Interviewer: The target is a Nif11 domain-containing protein from Nostocales, possibly a single domain of it.

Target sequence: MAASKFDDTLAAIELNAARKLNWDYKQFKECFSFTVNQEAIEIAPKKIQLQESELQTLKQALLDYGFQYKKTVNDFILVFEQDVELR

Starting nanobody, numbered sequentially along the chain: QVQLVESGGGLVQAGGSLRLSCAVSGRTSDIVAVGWFRQAPGKEREFVATITWILGKTLYADSVKGRFTISRDTAKNMVFLQMNSLKIEDTALYYCAVIGPPARGRAYSEGAYDYWGQGTQVTVSS

Co-folded model of the target and the binder:
């Protein structure tokens, strides 16, 4: 296990994203890599390209948990930061 | 639903310290942030501090900054408020509260919080 102490909430975020995209959860987990650091959740698509509508849906799924899209790094890594004001 | 139980309140002399605890139970996957608010007699409830669940980012009211520290233990679904250098004006009923998804509003606004505990009394004497 040794999984993160926040596994339940992170899993809920991932499930919310898969549901909003209308994707199978297992397929979603295979297509994205989530990395959590002190400042952000970073999401890297794996061997897929997101359509603009899918990108906007993913942004909303993260926003439900208070994570705002901030930038894309290296042309594919989506960086989401959490504003303590939870806008 | 999410249920909240505060504990750790009591009587303490000015300059002293006290640690409040908030146990969060129920649908704990619904914890976006946990905050503390307080209400002194004859006053409106006011924001004290908040901590976000995944990243642990904190926000403090100016009146407690440097004296109070909020922390969380995500494995135990517990939130703590360490209160140091207590003043008489810190006397209040202290509530913990949870922001659930979808998160809306501002973490310093009580309207952003979906679930509330019953409160624990802190009384600071001279």
């Amino acid at each position: 296990m040794a999984a993160s102490k926040f596994d339940d909430t992170l899993a809920a975020i991932e499930l919310n994203a898969a549901r909003k995209l209308n994707w199978d959860y297992k397929q979603f987990k295979e297509c994205f890599s989530f990395t959590v650091n002190q400042e952000a959740i970073e999401i890297a698509p794996k061997k897929i390209q997101l359509q603009e509508s899918e990108l906007q849906t993913l942004k909303q799924a993260l926003l439900d948990y208070g994570f705002q899209y901030k930038k894309t790094v290296n042309d594919f890594i989506l960086v989401f930061e959490q504003d303590v004001e939870l806008r | 639903q999410v249920q909240l139980v505060e504990s750790g309140g009591g009587l303490v002399q000015a300059g002293g310290s006290l640690r409040l605890s908030c146990a969060v139970s129920g649908r704990t996957s619904d914890i976006v942030a946990v905050g503390w608010f307080r209400q002194a007699p004859g006053k409106e409830r006011e924001f004290v501090a908040t901590i976000t669940w995944i990243l642990g980012k904190t926000l403090y009211a100016d009146s407690v900054k440097g004296r109070f520290t909020i922390s969380r233990d995500t494995a135990k679904n517990m939130v703590f408020l360490q209160m140091n250098s207590l003043k008489i004006e810190d006397t209040a009923l202290y509530y913990c509260a949870v922001i659930g998804p979808p998160a809306r509003g501002r973490a310093y606004s009580e309207g952003a919080y979906d679930y509330w505990g019953q409160g624990t009394q802190v009384t600071v004497s001279s």

Designer: Every structure and binding outcome here is a computer prediction, not a measurement.

Interviewer: Trial 1 makes three swaps in the binder: S29->K and A33->S in CDR1, and L59->I in CDR2. S29 grazes the target's D8, T9, A12 and Y65, A33 has no lasting contact, and L59 rests on the target's V84. What happens?

Designer: The modelled interaction gets weaker, so the starting design remains the baseline. K29 lies against the target's D8 and A12, I59 still meets V84, and S33 makes no regular contact. The loss can't be assigned to any one swap.

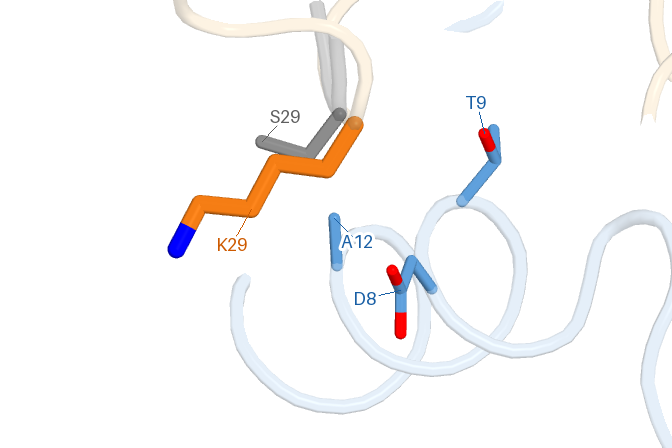
Binder swap S29->K beside the target's D8, T9 and A12, with the old side chain gray, the new one orange and target residues blue. Dashes in these pictures mark polar contacts in a single prediction; the text goes by what most predictions agree on, which may be fewer bonds.

Interviewer: Trial 2 is Y108->I in CDR3, where the tyrosine leans on the target's E85.

Designer: Computed binding goes down sharply, and the variant has no reliable placement on the target. Isoleucine is shorter and nonpolar, so it may be a poor partner for the glutamate in this design.

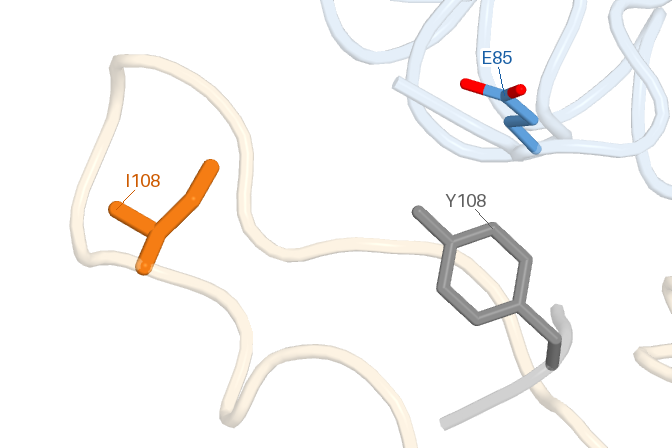
Y108->I near the target's E85, with the variant laid onto the earlier design's pose.

Interviewer: And trial 3, Y108->R, replacing the same tyrosine beside the target's E85?

Designer: Predicted affinity is about unchanged, and the baseline stays. R108 forms a salt bridge with E85, and the binder's L59 now reaches that residue too. The charge pair plausibly makes up for the lost ring, without improving on it.

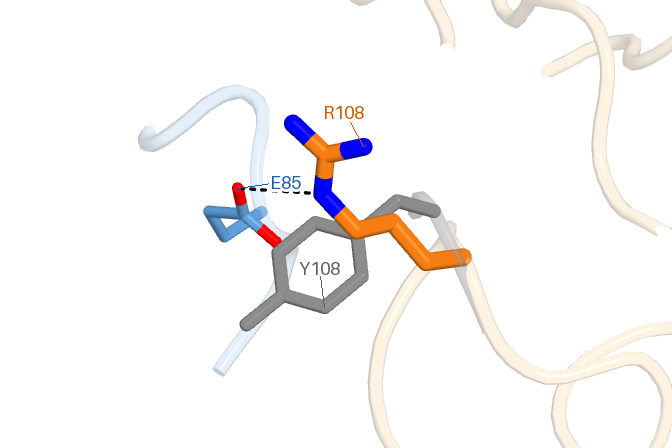
Y108->R beside the target's E85.

Interviewer: Trial 4 combines I54->K in CDR2 with P101->M and G105->D in CDR3. I54 sits against the target's F6, T9 and F67, P101 against Y65, and G105 brushes E85, L86 and R87.

Designer: It comes out far behind in the prediction, with no dependable pose. A charge among phenylalanines, a loop missing a rigid proline, or an acid near the target's E85 could each be responsible.

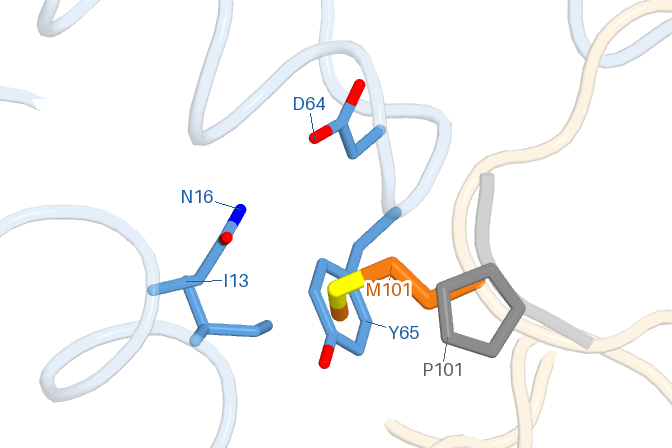
P101->M near the target's I13, N16, D64 and Y65, with the variant laid onto the earlier design's pose.

Interviewer: Trial 5 has D30->G and I31->T in CDR1, plus E110->A in CDR3. Of these, only I31 touches the target, lightly, at T9.

Designer: Predicted affinity increases, and this becomes the baseline. T31 makes a hydrogen bond involving backbone with the target's T9, and the binder's S29 gains one with Y65. G30 skims T9, A12 and Y65, while A110 stays clear. The binder's L55 loses the target's E39, and I99 loses L86. CDR1 may settle better against the helices, or shedding two acids may suit this acidic surface, but the swaps share the credit.

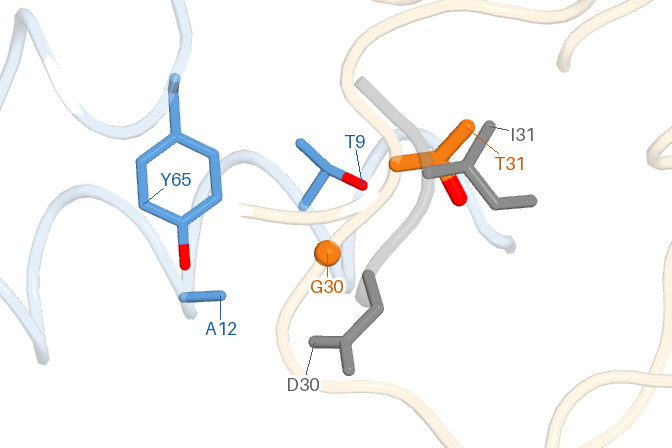
D30->G and I31->T beside the target's T9, A12 and Y65.

Interviewer: What about trial 6, P102->R? That CDR3 proline rests against the target's D64.

Designer: The modelled interaction gets much weaker, and the complex has no trustworthy arrangement. Arginine looks like a natural partner for aspartate, but the proline probably shapes the loop so that the binder's neighbouring A103 can bond to D64 backbone to backbone.

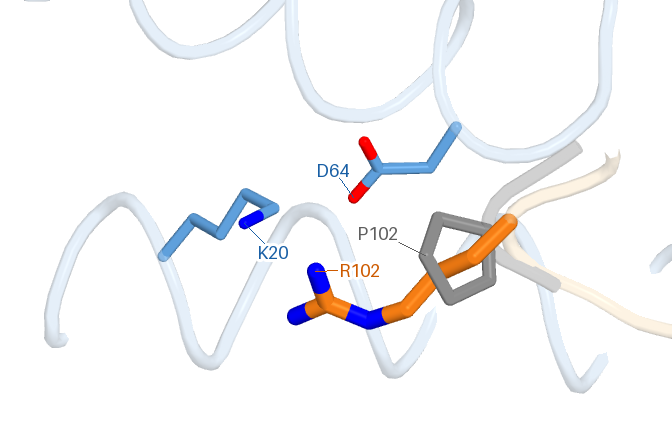
P102->R near the target's K20 and D64.

Interviewer: Trial 7 is I99->L in CDR3. In the baseline, I99 has no consistent contact with the target.

Designer: This variant is predicted to bind more tightly and takes over as the baseline. L99 reaches the target's L86, and the binder's L55 regains E39, although its R106 now sits near the like-charged R87 of the target. Leucine branches farther from the backbone than isoleucine, which likely lets it meet L86 more snugly.

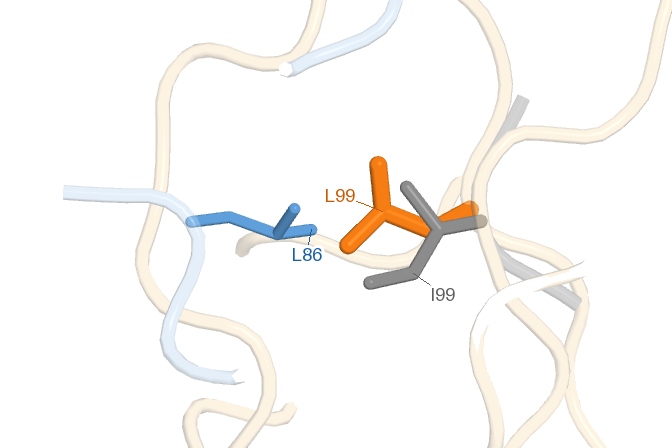
I99->L beside the target's L86.

Interviewer: Trial 8 takes A33->S by itself. That CDR1 alanine still makes no lasting contact with the target.

Designer: Predicted affinity decreases a great deal, so alanine stays. S33 just grazes the target's L86, while the binder's L55, R106 and Y108 lose their packing with the target's E39, R87 and E85, respectively. A hydroxyl may be unwelcome beside that leucine, or may disturb the surrounding loops. This swap could also have contributed in trial 1.

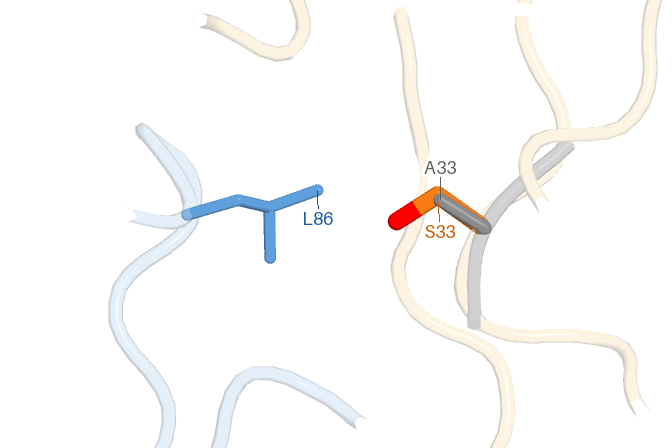
A33->S near the target's L86.

Interviewer: In trial 9, L55->T changes a CDR2 leucine that nestles against the target's E39, A40 and F67.

Designer: It is predicted to bind much more weakly. T55 keeps E39 and F67 and adds a hydrogen bond to the target's Q82, but leaves A40. The binder's K57 loses its salt bridge to E39, and its N77 and R106 come away from the target's S4 and R87. The new bond apparently can't replace leucine's nonpolar bulk.

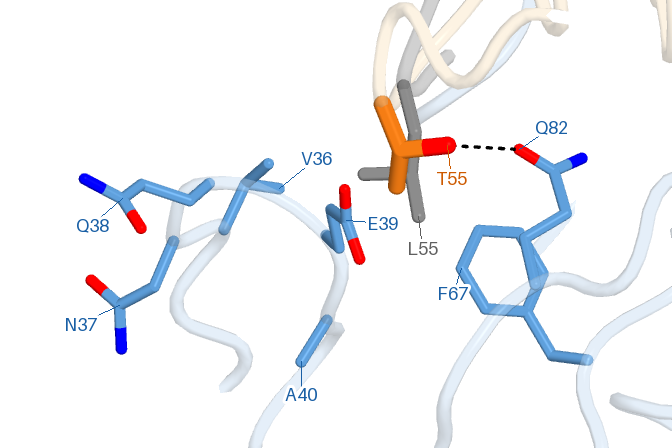
L55->T among the target's V36, N37, Q38, E39, A40, F67 and Q82.

Interviewer: Trial 10 brings A33->P, A107->S and Y108->S. A33 is off the target. In CDR3, A107 touches the target's E85 and L86 and shares a backbone hydrogen bond with E85, which Y108 also contacts.

Designer: Computed binding goes down steeply, and no convincing pose emerges. Proline might distort the base of CDR1, and the serines offer less nonpolar surface to the target's C-terminal tail, but these effects can't be separated.

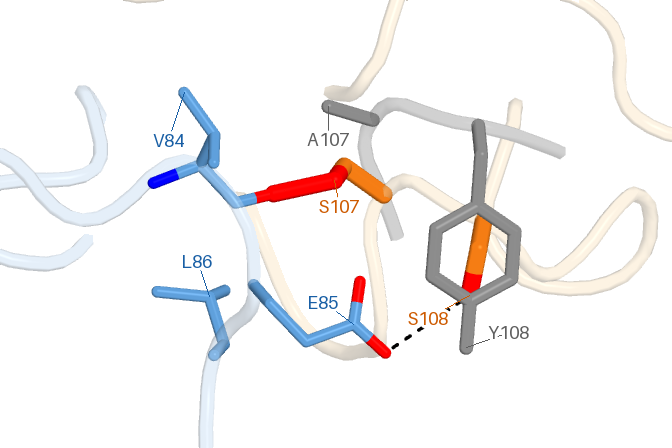
A107->S and Y108->S near the target's V84, E85 and L86.

Interviewer: Trial 11 is G105->V, at a CDR3 glycine in glancing contact with the target's E85 and L86.

Designer: The variant comes out well behind in the prediction. Valine only skims the target's E85, L86 and R87, while the binder's V32 loses its packing with L86, R106 with R87, and A107 with E85. The loop probably needs glycine's small size or backbone freedom to fold around the tail.

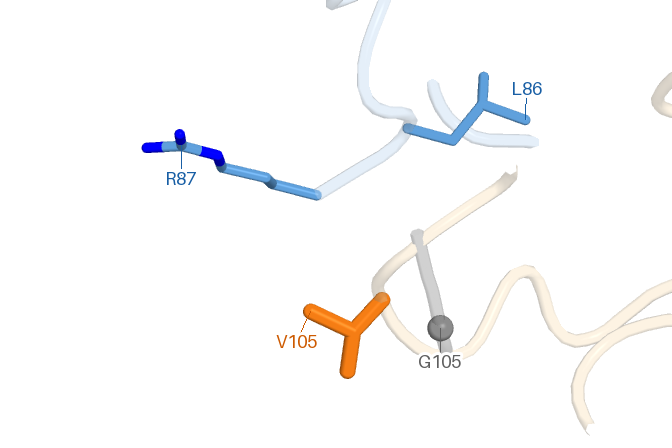
G105->V beside the target's L86 and R87.

Interviewer: Trial 12 joins V32->T, T52->R and R106->K, one in each CDR. V32 touches the target's Y65 and L86. T52 hydrogen-bonds to Q82 and contacts V84, and R106 lies against R87.

Designer: Predicted affinity decreases heavily, leaving the binder's position uncertain. Arginine may be too large for position 52, and threonine puts a hydroxyl into a nonpolar contact, though no swap is isolated.

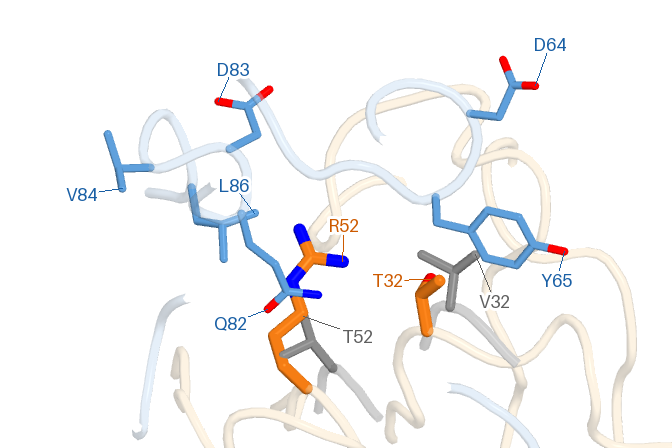
T52->R and V32->T near the target's D64, Y65, Q82, D83, V84 and L86.

Interviewer: How does P101->A fare in trial 13? This CDR3 proline sits on the target's Y65.

Designer: The modelled interaction gets weaker. A101 still touches Y65, and the binder's R106 gains a salt bridge with the target's E85. However, the binder's S29 loses its hydrogen bond to Y65, I54 slips off the target's L10, and N77 off S4. Proline's stiffness may help position the rest of the interface.

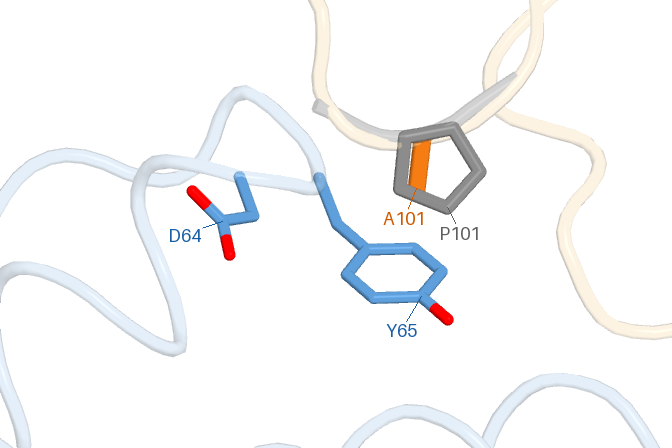
P101->A beside the target's D64 and Y65.

Interviewer: Trial 14 is I54->Y. The CDR2 isoleucine is surrounded by the target's F6, T9, L10, V36 and F67.

Designer: Computed binding goes down by a wide margin, with no credible pose. This largely hydrophobic pocket seems to fit a compact aliphatic side chain. Tyrosine is probably too big, and its hydroxyl would be costly to bury.

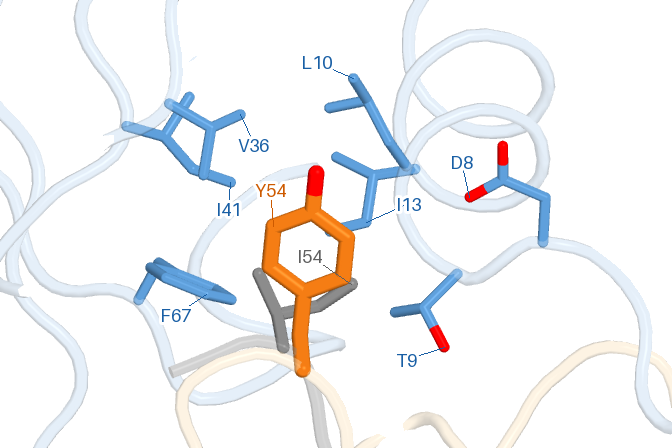
I54->Y among the target's D8, T9, L10, I13, V36, I41 and F67.

Interviewer: Trial 15 makes T58->G in CDR2, where the threonine only brushes the target's V84.

Designer: It is predicted to bind more weakly, so threonine stays. G58 has no regular contact, and the binder's Y108 comes off the target's E85. Threonine favors an extended backbone, so the effect may be indirect, through a looser CDR2.

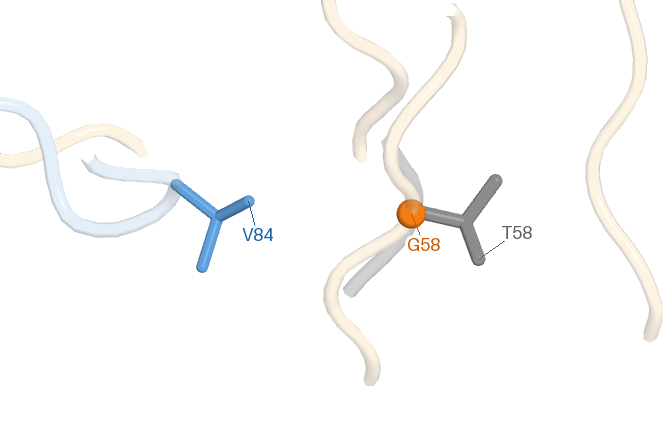
T58->G near the target's V84.

Interviewer: And S29->T in trial 16? The CDR1 serine has a hydrogen bond involving backbone with the target's Y65.

Designer: The prediction comes out about level, and the baseline is kept. T29 makes the same bond, and its extra methyl group appears to matter little.

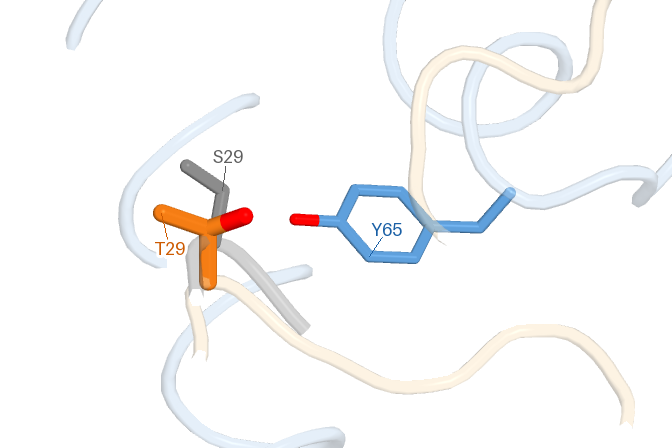
S29->T beside the target's Y65.

Interviewer: Trial 17 is L59->G, removing the CDR2 side chain that rests on the target's V84.

Designer: Computed binding goes up, giving a new baseline. G59 hardly meets V84, but the binder's T50 now lies against it, while L55 gains the target's Q82 and K57 gains D83. The binder's T52 and K57 give up V84, and N77 gives up S4. Removing the bulk may let the target's tail settle into a better position.

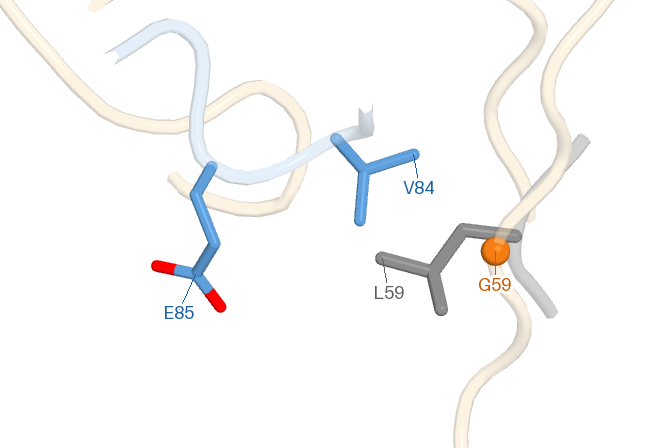
L59->G near the target's V84 and E85.

Interviewer: Trial 18 combines G26->H, T52->I and Y108->Q. G26, in CDR1, bonds through its backbone to the target's K5, and T52 hydrogen-bonds to Q82. Y108 now lies against V84 and E85, with a hydrogen bond to E85.

Designer: The modelled interaction gets far weaker. H26 bonds to the target's D8 instead, I52 touches Q82, V84 and L86 without the hydrogen bond, and Q108 only grazes V84 and E85. The binder's W53 also loses its packing with the target's K5, and L55 with E39 and Q82. The lost Q82 bond is one suspect among several.

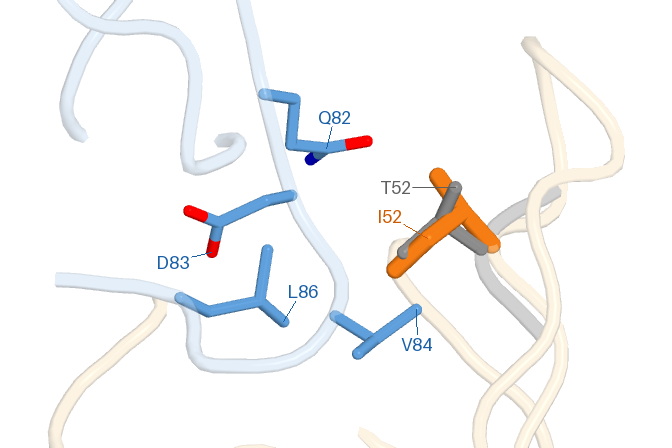
T52->I beside the target's Q82, D83, V84 and L86.

Interviewer: Trial 19 applies Y108->I to the current baseline, with that tyrosine against the target's V84 and hydrogen-bonded to E85.

Designer: Predicted affinity holds roughly steady, and the baseline stands. I108 keeps only a faint contact with V84. The same swap was very costly in trial 2, so the swaps adopted since then may have made the interface less dependent on this position. The contacts don't show how.

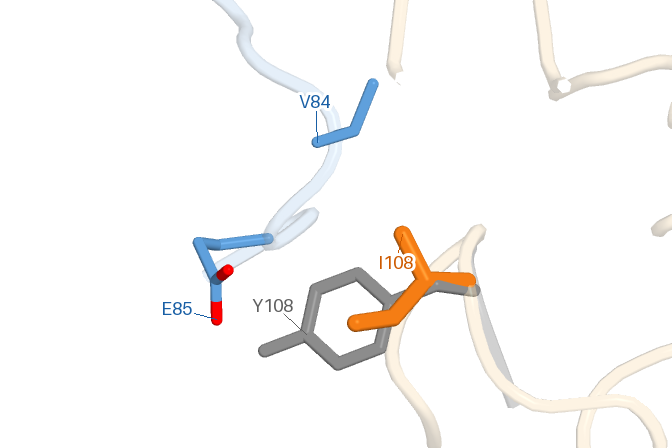
Y108->I near the target's V84 and E85.

Interviewer: Which design is best overall?

Designer: The one from trial 17, carrying D30->G, I31->T, L59->G, I99->L and E110->A. It is predicted to bind far more tightly than the starting design, with a confidently modelled interface.

Final sequence: QVQLVESGGGLVQAGGSLRLSCAVSGRTSGTVAVGWFRQAPGKEREFVATITWILGKTGYADSVKGRFTISRDTAKNMVFLQMNSLKIEDTALYYCAVLGPPARGRAYSAGAYDYWGQGTQVTVSS

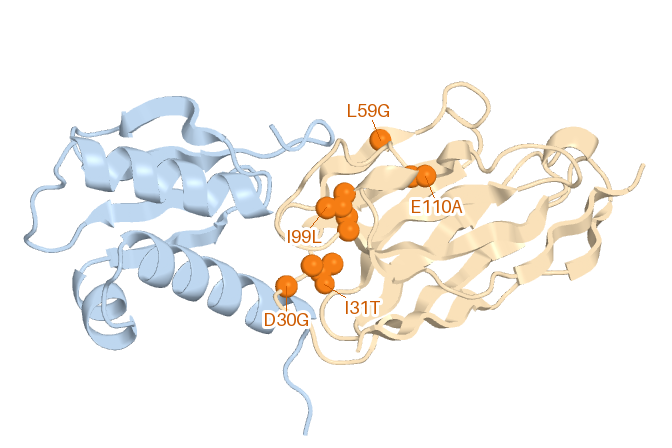
The whole final complex, with the target pale blue, the binder pale orange and the side chains that differ from the start as orange spheres.

Interviewer: So what does this target want from a binder?

Designer: The predictions favor aliphatic side chains at the tip of CDR2: I54 in the pocket by the target's F6, L10 and F67, and L55 against A40 and F67. Beside them, the best design pairs the binder's K57 with the target's E39, and T52 with Q82.

Along the target's helices, the favored CDR1 has G30 and T31, adopted together with A110, and serine or threonine at 29. In CDR3, the prolines at 101 and 102 are preferred against the target's Y65 and D64.

At the target's tail, the predictions favor the binder's L99 against L86, and room around V84 from glycine at 59. They also favor keeping the binder's A33, T58 and G105, though these make little direct contact. Position 108 takes tyrosine or, in the starting design, arginine beside the target's E85, while isoleucine is tolerated only in the improved design.

They disfavor a large ring at binder position 54, a short polar residue at 55, a hydroxyl at 33, bulk at 105, and replacing either proline. A new hydrogen bond or salt bridge doesn't raise predicted affinity here when the surrounding fit is lost.